# Mutations in a minibinder against an Okeania phosphoesterase

The target is a calcineurin-like phosphoesterase domain-containing protein from unclassified Okeania.

Target sequence: MRIVMGHLPFYAVAPTKNKMGDVLAKADELITMLEKYNVHLYISGHHHAYFPGYKGNLKLLYSGALGSGPRTLIGSDLSPRNTLTVVDINLEENQSFYTTYDMNTLAVVDPQELPEKITGINGSVLREKEASLKSKIKS

Starting binder sequence: GNNVRLVVFTSDNGDDPVVIIVPDGAKSVKIKKSDGTIVEVPFKPNIPSDSDLVRIIDVDDADDVEDEDVREILLELSKDDPDVTIIEI

Predicted complex (target, then binder):
Amino acid sequence: MRIVMGHLPFYAVAPTKNKMGDVLAKADELITMLEKYNVHLYISGHHHAYFPGYKGNLKLLYSGALGSGPRTLIGSDLSPRNTLTVVDINLEENQSFYTTYDMNTLAVVDPQELPEKITGINGSVLREKEASLKSKIKS
Amino acid sequence: GNNVRLVVFTSDNGDDPVVIIVPDGAKSVKIKKSDGTIVEVPFKPNIPSDSDLVRIIDVDDADDVEDEDVREILLELSKDDPDVTIIEI
């Protein structure tokens, strides 16, 4: 299983980061390349907002800020929160599952409260349809 | 097994993603926040983790990478992003 990490996400998810310079300029071309090379997951920072996204077959994990100023999601009224994500990988099934904790309450974030789709300046990212927590309970 | 557990967050310094490889049998992680507080995050459900399966390749090592696919990923992403890392499991 191949995972890529970078500073910049492909698509904007935070209102204050919805501009060129805060996202990768060639998002669709780079995603096509990552899919060609069997990348399972891309993990990004910089936006300070947790979002369990995907585009095509590529999982897009937006890592939340651990303790620095968290940001809201575009099109969401949810209060911003600091988060940490546990990623559980099963190589036999070629699957990954998220459990995301609020760093102030230690409560598990329910991904169903997040927007189904986030649209920014360079395109849109979809939320994963099934909660990774529900799949983790089965394993 | 064929299971790996990672811990992922955006660093308080530099806004980059951080990955911690969780060793087998670990039941929690202790994380120091930028304000100096320590938070313990329990792993539930507890699953086995084989950390020996994990390889880390960063952009600074791109010239030594024999895998052409890995090299192309590093070079193309690094045009706009100074800090690119590949995790092979």

All structures and binding outcomes here are computational predictions, and none is an experimental measurement.

## The terminal strands and nearby loops

Design 1 carries N2R, T10S and I87T. Binder N2 contacts target L91 and E92, T10 lies against target G45 and hydrogen-bonds to S63, and I87 pairs with target I3 and packs on I3 and M5. The combination is predicted to be damaging. R2 loses a hydrogen bond to target E92, S10 loses the G45 contact, and T87 has no stable partner. Stripping nonpolar surface from two strands is a plausible cause.

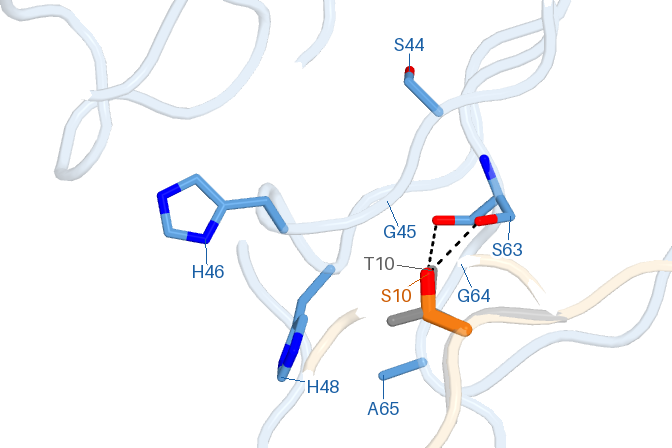
T10S near target G45, S63 and G64, with the old side chain gray, the new one orange and target residues blue. These views use one predicted model apiece and draw its polar contacts as dashes; some don't hold up in repeat predictions, and the text doesn't count them.

Design 2 combines I31V, P45E and I89L. Binder I31 touches target L66 and L84, P45 has no steady contact, and I89 pairs with target M1 and touches L91. These mutations are predicted to be advantageous, and the design becomes the parent sequence. V31 keeps its contacts, E45 forms no lasting ones, and L89 adds packing against target M1 and I89. Fuller hydrophobic coverage may help, though no mutation is isolated.

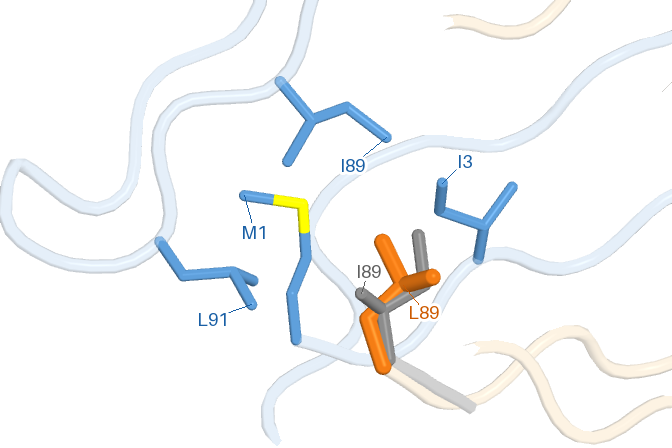
I89L among target M1, I3, I89 and L91.

Design 3 introduces N3M, D12L and T85W. Binder N3 grazes target I89 and N90, D12 hydrogen-bonds to the backbone of target G67 and S68, and T85 pairs with target M5. The set is predicted to be tolerated, and the parent sequence stays. M3 packs on target N90 and I137, perhaps offsetting the hydrogen bonds that L12 cannot make. W85 gains no partner despite its bulk.

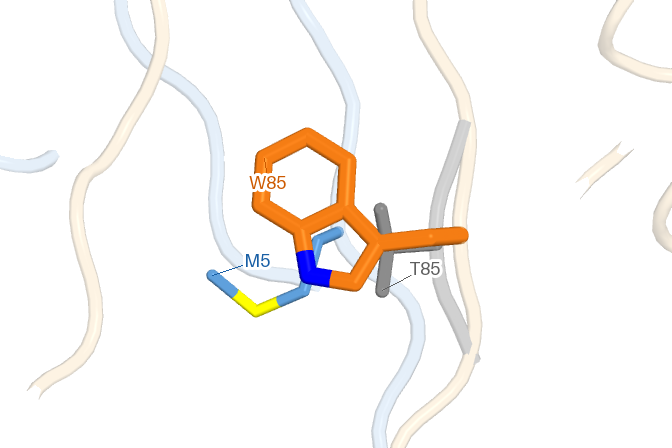
T85W beside target M5.

In design 4, the mutations are L6E, V7I and D67N. Binder L6 rests on target I89, V7 touches target L84, and D67 forms a salt bridge with target R2. The predicted effect is damaging. E6 and I7 retain their contacts, but N67 loses the salt bridge. That loss, or the cost of placing a carboxylate against a hydrophobic side chain, could explain the result.

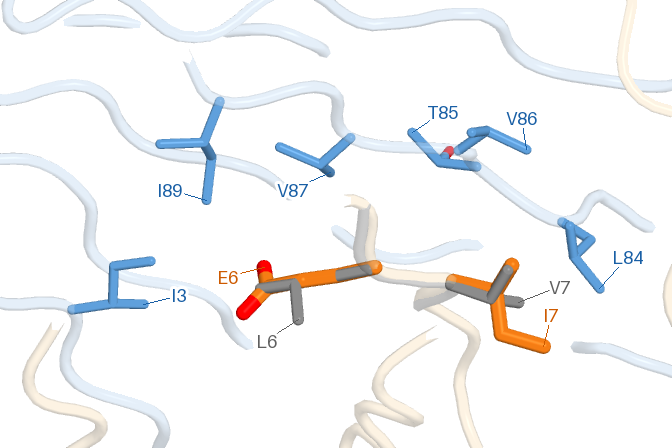
L6E and V7I along target L84, V86, V87 and I89.

Design 5 makes T10I, S49V and L89I. Binder T10 hydrogen-bonds to target S63, S49 lacks a stable contact, and L89 packs on target M1, I89 and L91. The changes are predicted to be tolerated and are not retained. I10 trades its hydrogen bonds to target S63 for wider packing that includes H48, suggesting that the hydroxyl is replaceable. V49 finds no partner, and binder I89 packs only on target L91.

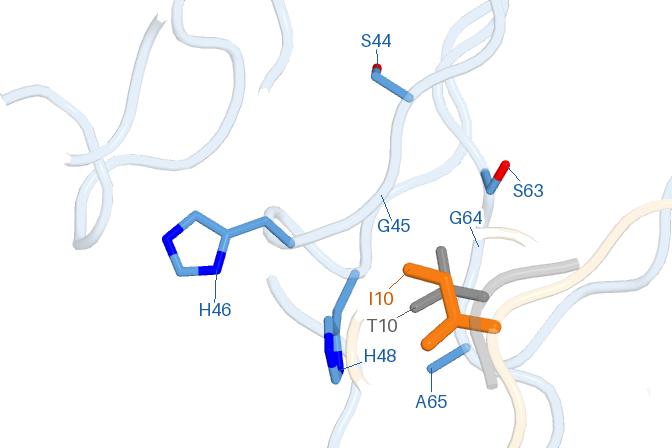
T10I near target G45, H48, S63 and G64.

## The second helix and adjoining strands

Design 6 brings together V8I, D80F and D83H. Binder V8 packs on target I43, D80 only brushes target L8, L24 and A25, and D83 skims target residues 5 to 7. This design is predicted to be advantageous and replaces the parent sequence. I8 additionally reaches target L61, F80 lies against target A25, K26 and L30, and H83 remains peripheral. The gain probably reflects added nonpolar burial, although the contributions cannot be separated.

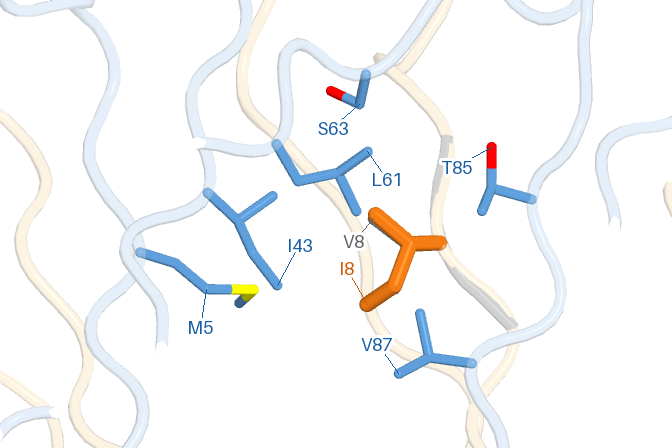
V8I near target I43, L61 and T85.

Design 7 tests D81Y, T85I and I86R. Binder D81 hydrogen-bonds to the backbone of target H7 and L8 and touches G6 and L24. Binder T85 packs on target M5, while I86 sits loosely near target R2. Together the mutations are predicted to be damaging. Y81 touches only target H7, I85 keeps just its backbone pairing, and R86 brings a positive charge against target R2. Repulsion and lost contacts may both contribute.

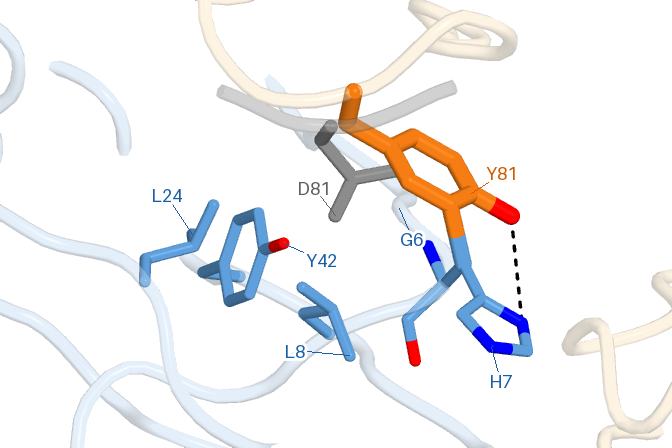
D81Y near target G6, H7, L8 and L24.

Design 8 contains V31I, F80Y and I86V. Binder V31 contacts target L66 and L84, F80 covers target A25, K26 and L30, and I86 is barely engaged. All three together are predicted to be tolerated, leaving the parent sequence in place. Each new residue keeps the same partners, so either aromatic ring appears to suit position 80.

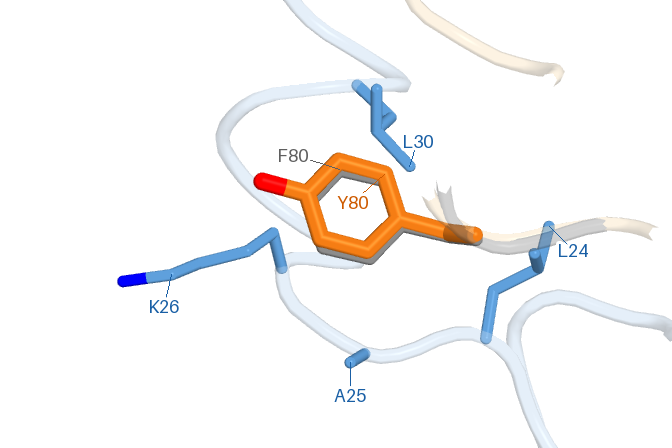
F80Y against target A25, K26 and L30.

## The first strand and the loop around position 44

Design 9 has N3L, L6I and K44F. Binder N3 lightly touches target N90, L6 packs on target I89, and K44 packs on target Y101 and V108 while its backbone bonds to Y101. The prediction is that the trio is tolerated, and it is not adopted. L3 and I6 add packing on target N90 and V87, respectively, while F44 retains only the backbone bond. The gains and losses may cancel.

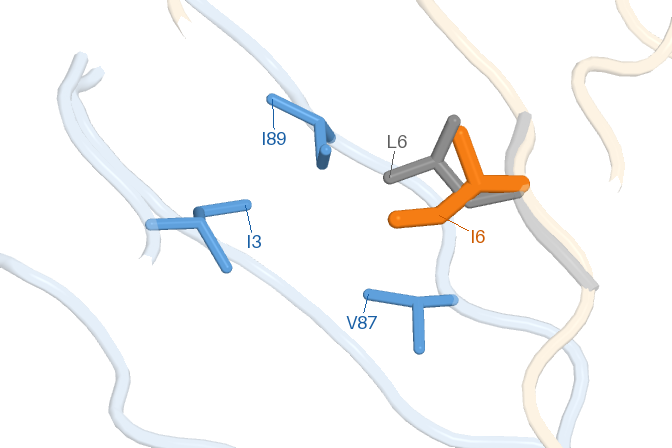
L6I near target I3, V87 and I89.

Design 10 applies K44L, D61E and D69E. Binder K44 lies on target Y101 and V108, D61 has no steady partner, and D69 touches target Y37. These substitutions are predicted to be tolerated, with no change of parent sequence. L44 packs on target T99 and V108 and preserves the backbone bond, so the lysine charge seems dispensable. E61 stays unengaged, and E69 adds a salt bridge to target R2 without evident net benefit.

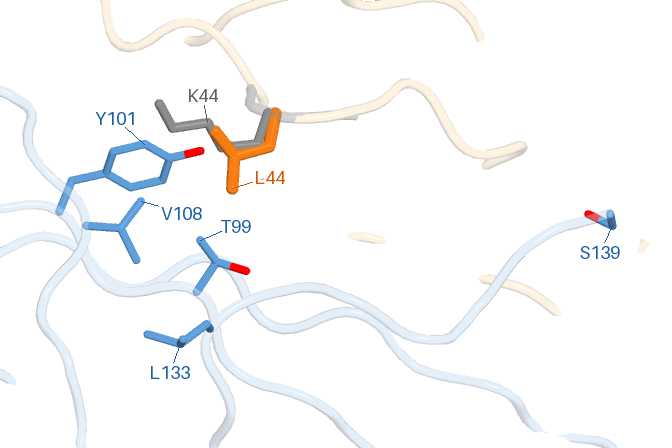
K44L near target T99, Y101 and V108.

Design 11 consists of R5M, D16S and V41A. Binder R5 packs on target V86 and forms a salt bridge with D88, D16 hydrogen-bonds to target H7, and V41 touches target Y101 and M103. The result is predicted to be severely damaging. S16 keeps its bond, but the new methionine cannot form the salt bridge, A41 loses target M103, and binder K44 detaches from target Y101. Losing the charge pair and loosening the neighboring loop are likely causes.

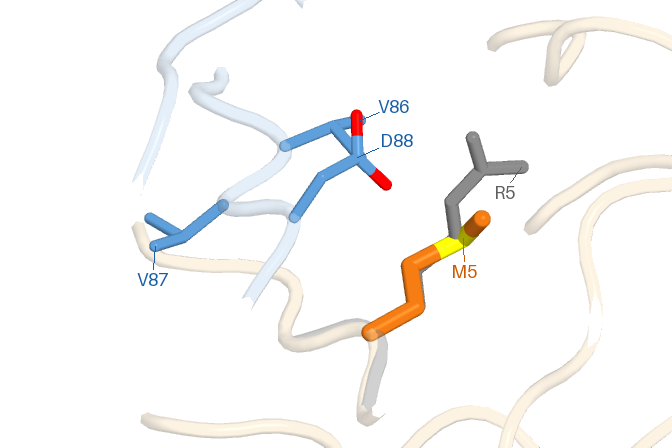
R5M beside target V86 and D88.

## The edges of the interface

Design 12 makes V4I, H83K and L89V. Binder V4 pairs with target I89, H83 makes only glancing contact near target H7, and L89 packs on target M1, I89 and L91. The mutations are predicted to be tolerated and are not carried forward. I4 reaches target L91, K83 gains a backbone bond to target H7, and V89 loses target I89. The strand ends appear to accept several aliphatic shapes.

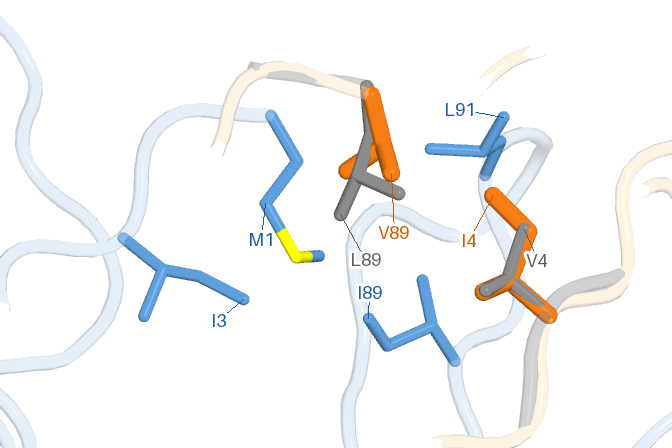
L89V and V4I near target M1, I89 and L91.

Design 13 introduces D12A, P82K and E88A. Binder D12 bonds to target G67 and S68, P82 touches target H7, and E88 forms a salt bridge with target R2. This combination is predicted to be tolerated, so the parent sequence stands. K82 still touches target H7, whereas both alanines barely reach the target. The two lost polar interactions may be worth little because water competes for them.

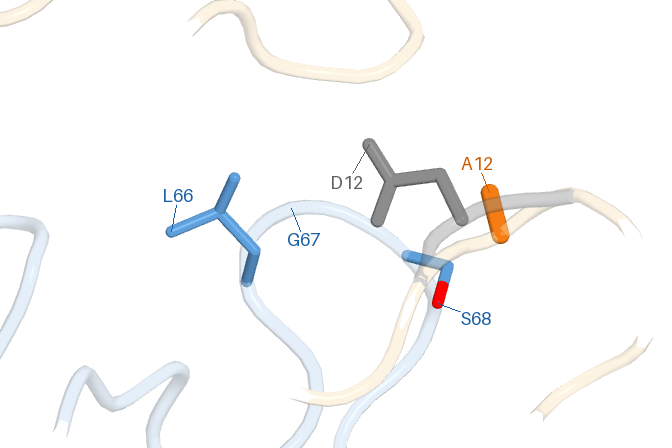
D12A near target L66, G67 and S68.

## Strand pairing and the loop around position 81

Design 14 carries R5H, L6V and V7Y. Binder R5 engages target V86 and D88, L6 touches target I89, and V7 touches target L84. The set is predicted to be strongly damaging. H5 keeps only a hydrogen bond and packing with target D88, V6 shifts to target V87, and Y7 extends to target V86. Binder F43 loses target V86, and K44 loses its bond to target Y101. The missing salt bridge and crowding by tyrosine could both be responsible.

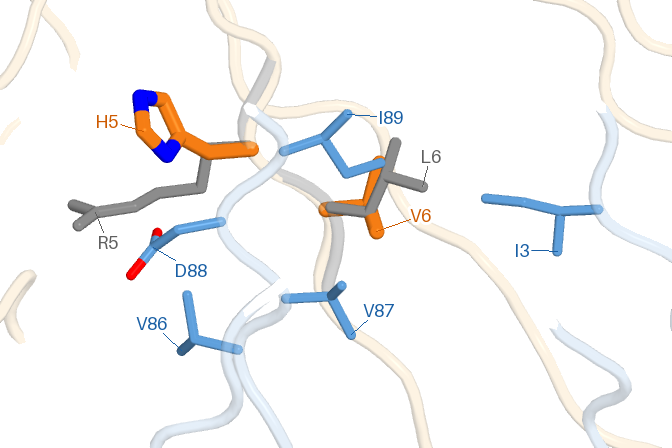
L6V and R5H along target V86, V87, D88 and I89.

Design 15 combines R5Y, V19L and L77I. Binder R5 pairs its charge with target D88, V19 touches target M5, and L77 touches target L30. The predicted outcome is damaging. Y5 packs on target D88 and I137 without a salt bridge, L19 keeps its partner, and I77 moves to target M33 and L34. Binder K44 again loses its bond to target Y101, suggesting that R5 also helps position this loop.

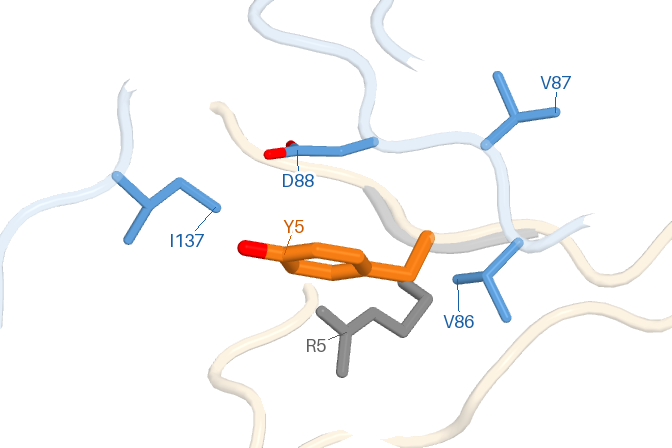
R5Y near target V86, D88 and I137.

Design 16 contains I8V, L53I and D81F. Binder I8 packs on target I43 and L61, L53 grazes target L91, and D81 bonds to the backbone of target H7 and L8. The design is predicted to be tolerated and does not displace the parent sequence. V8 loses target L61, and I53 remains marginal. F81 packs on target G6, H7, L8 and L24, which may compensate for its missing hydrogen bonds as the sparsely packed Y81 could not.

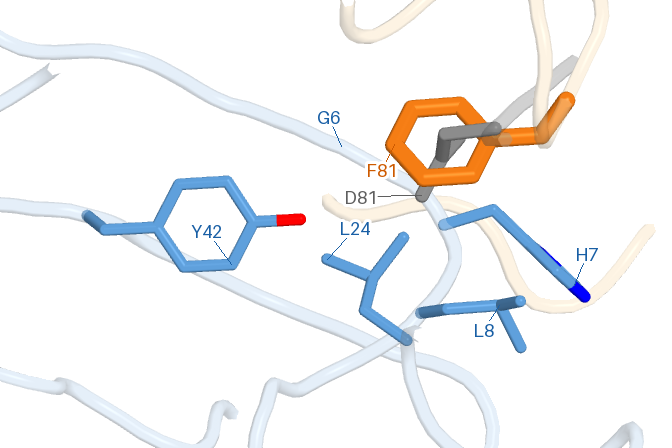
D81F among target G6, H7, L8 and L24.

## What the predictions favor

The best overall is design 6, which differs from the start by V8I, I31V, P45E, D80F, D83H and I89L.

Final binder sequence: GNNVRLVIFTSDNGDDPVVIIVPDGAKSVKVKKSDGTIVEVPFKENIPSDSDLVRIIDVDDADDVEDEDVREILLELSKFDPHVTIIEL

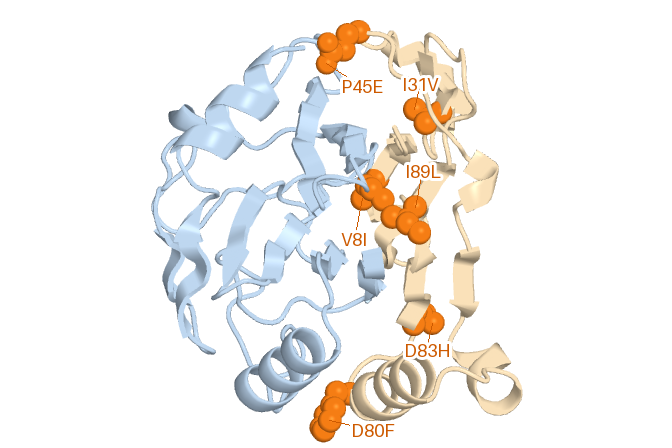
The whole final complex, with the target pale blue, the binder pale orange and side chains that differ from the start as orange spheres.

The predictions favor a binder whose strands pair with the target's, through binder positions 4, 6 and 8 on one side and 85, 87 and 89 on the other. Aliphatic side chains suit positions 6, 8, 31, 87 and 89. Position 10 accepts threonine or isoleucine, and an aromatic ring suits position 80 against target A25, K26 and L30.

Arginine at position 5, facing target D88, is the clearest preference: every design replacing it is predicted to be damaging, although each carries other mutations too. The charges at binder positions 12, 44 and 88 appear replaceable, but the backbone bond from position 44 to target Y101 seems worth preserving.

Changes to avoid, each seen only in combination, include glutamate at position 6, smaller polar residues at 10 and 87, alanine at 41, tyrosine at 7 or 81, removal of the charge at 67, and a positive charge at 86 beside target R2.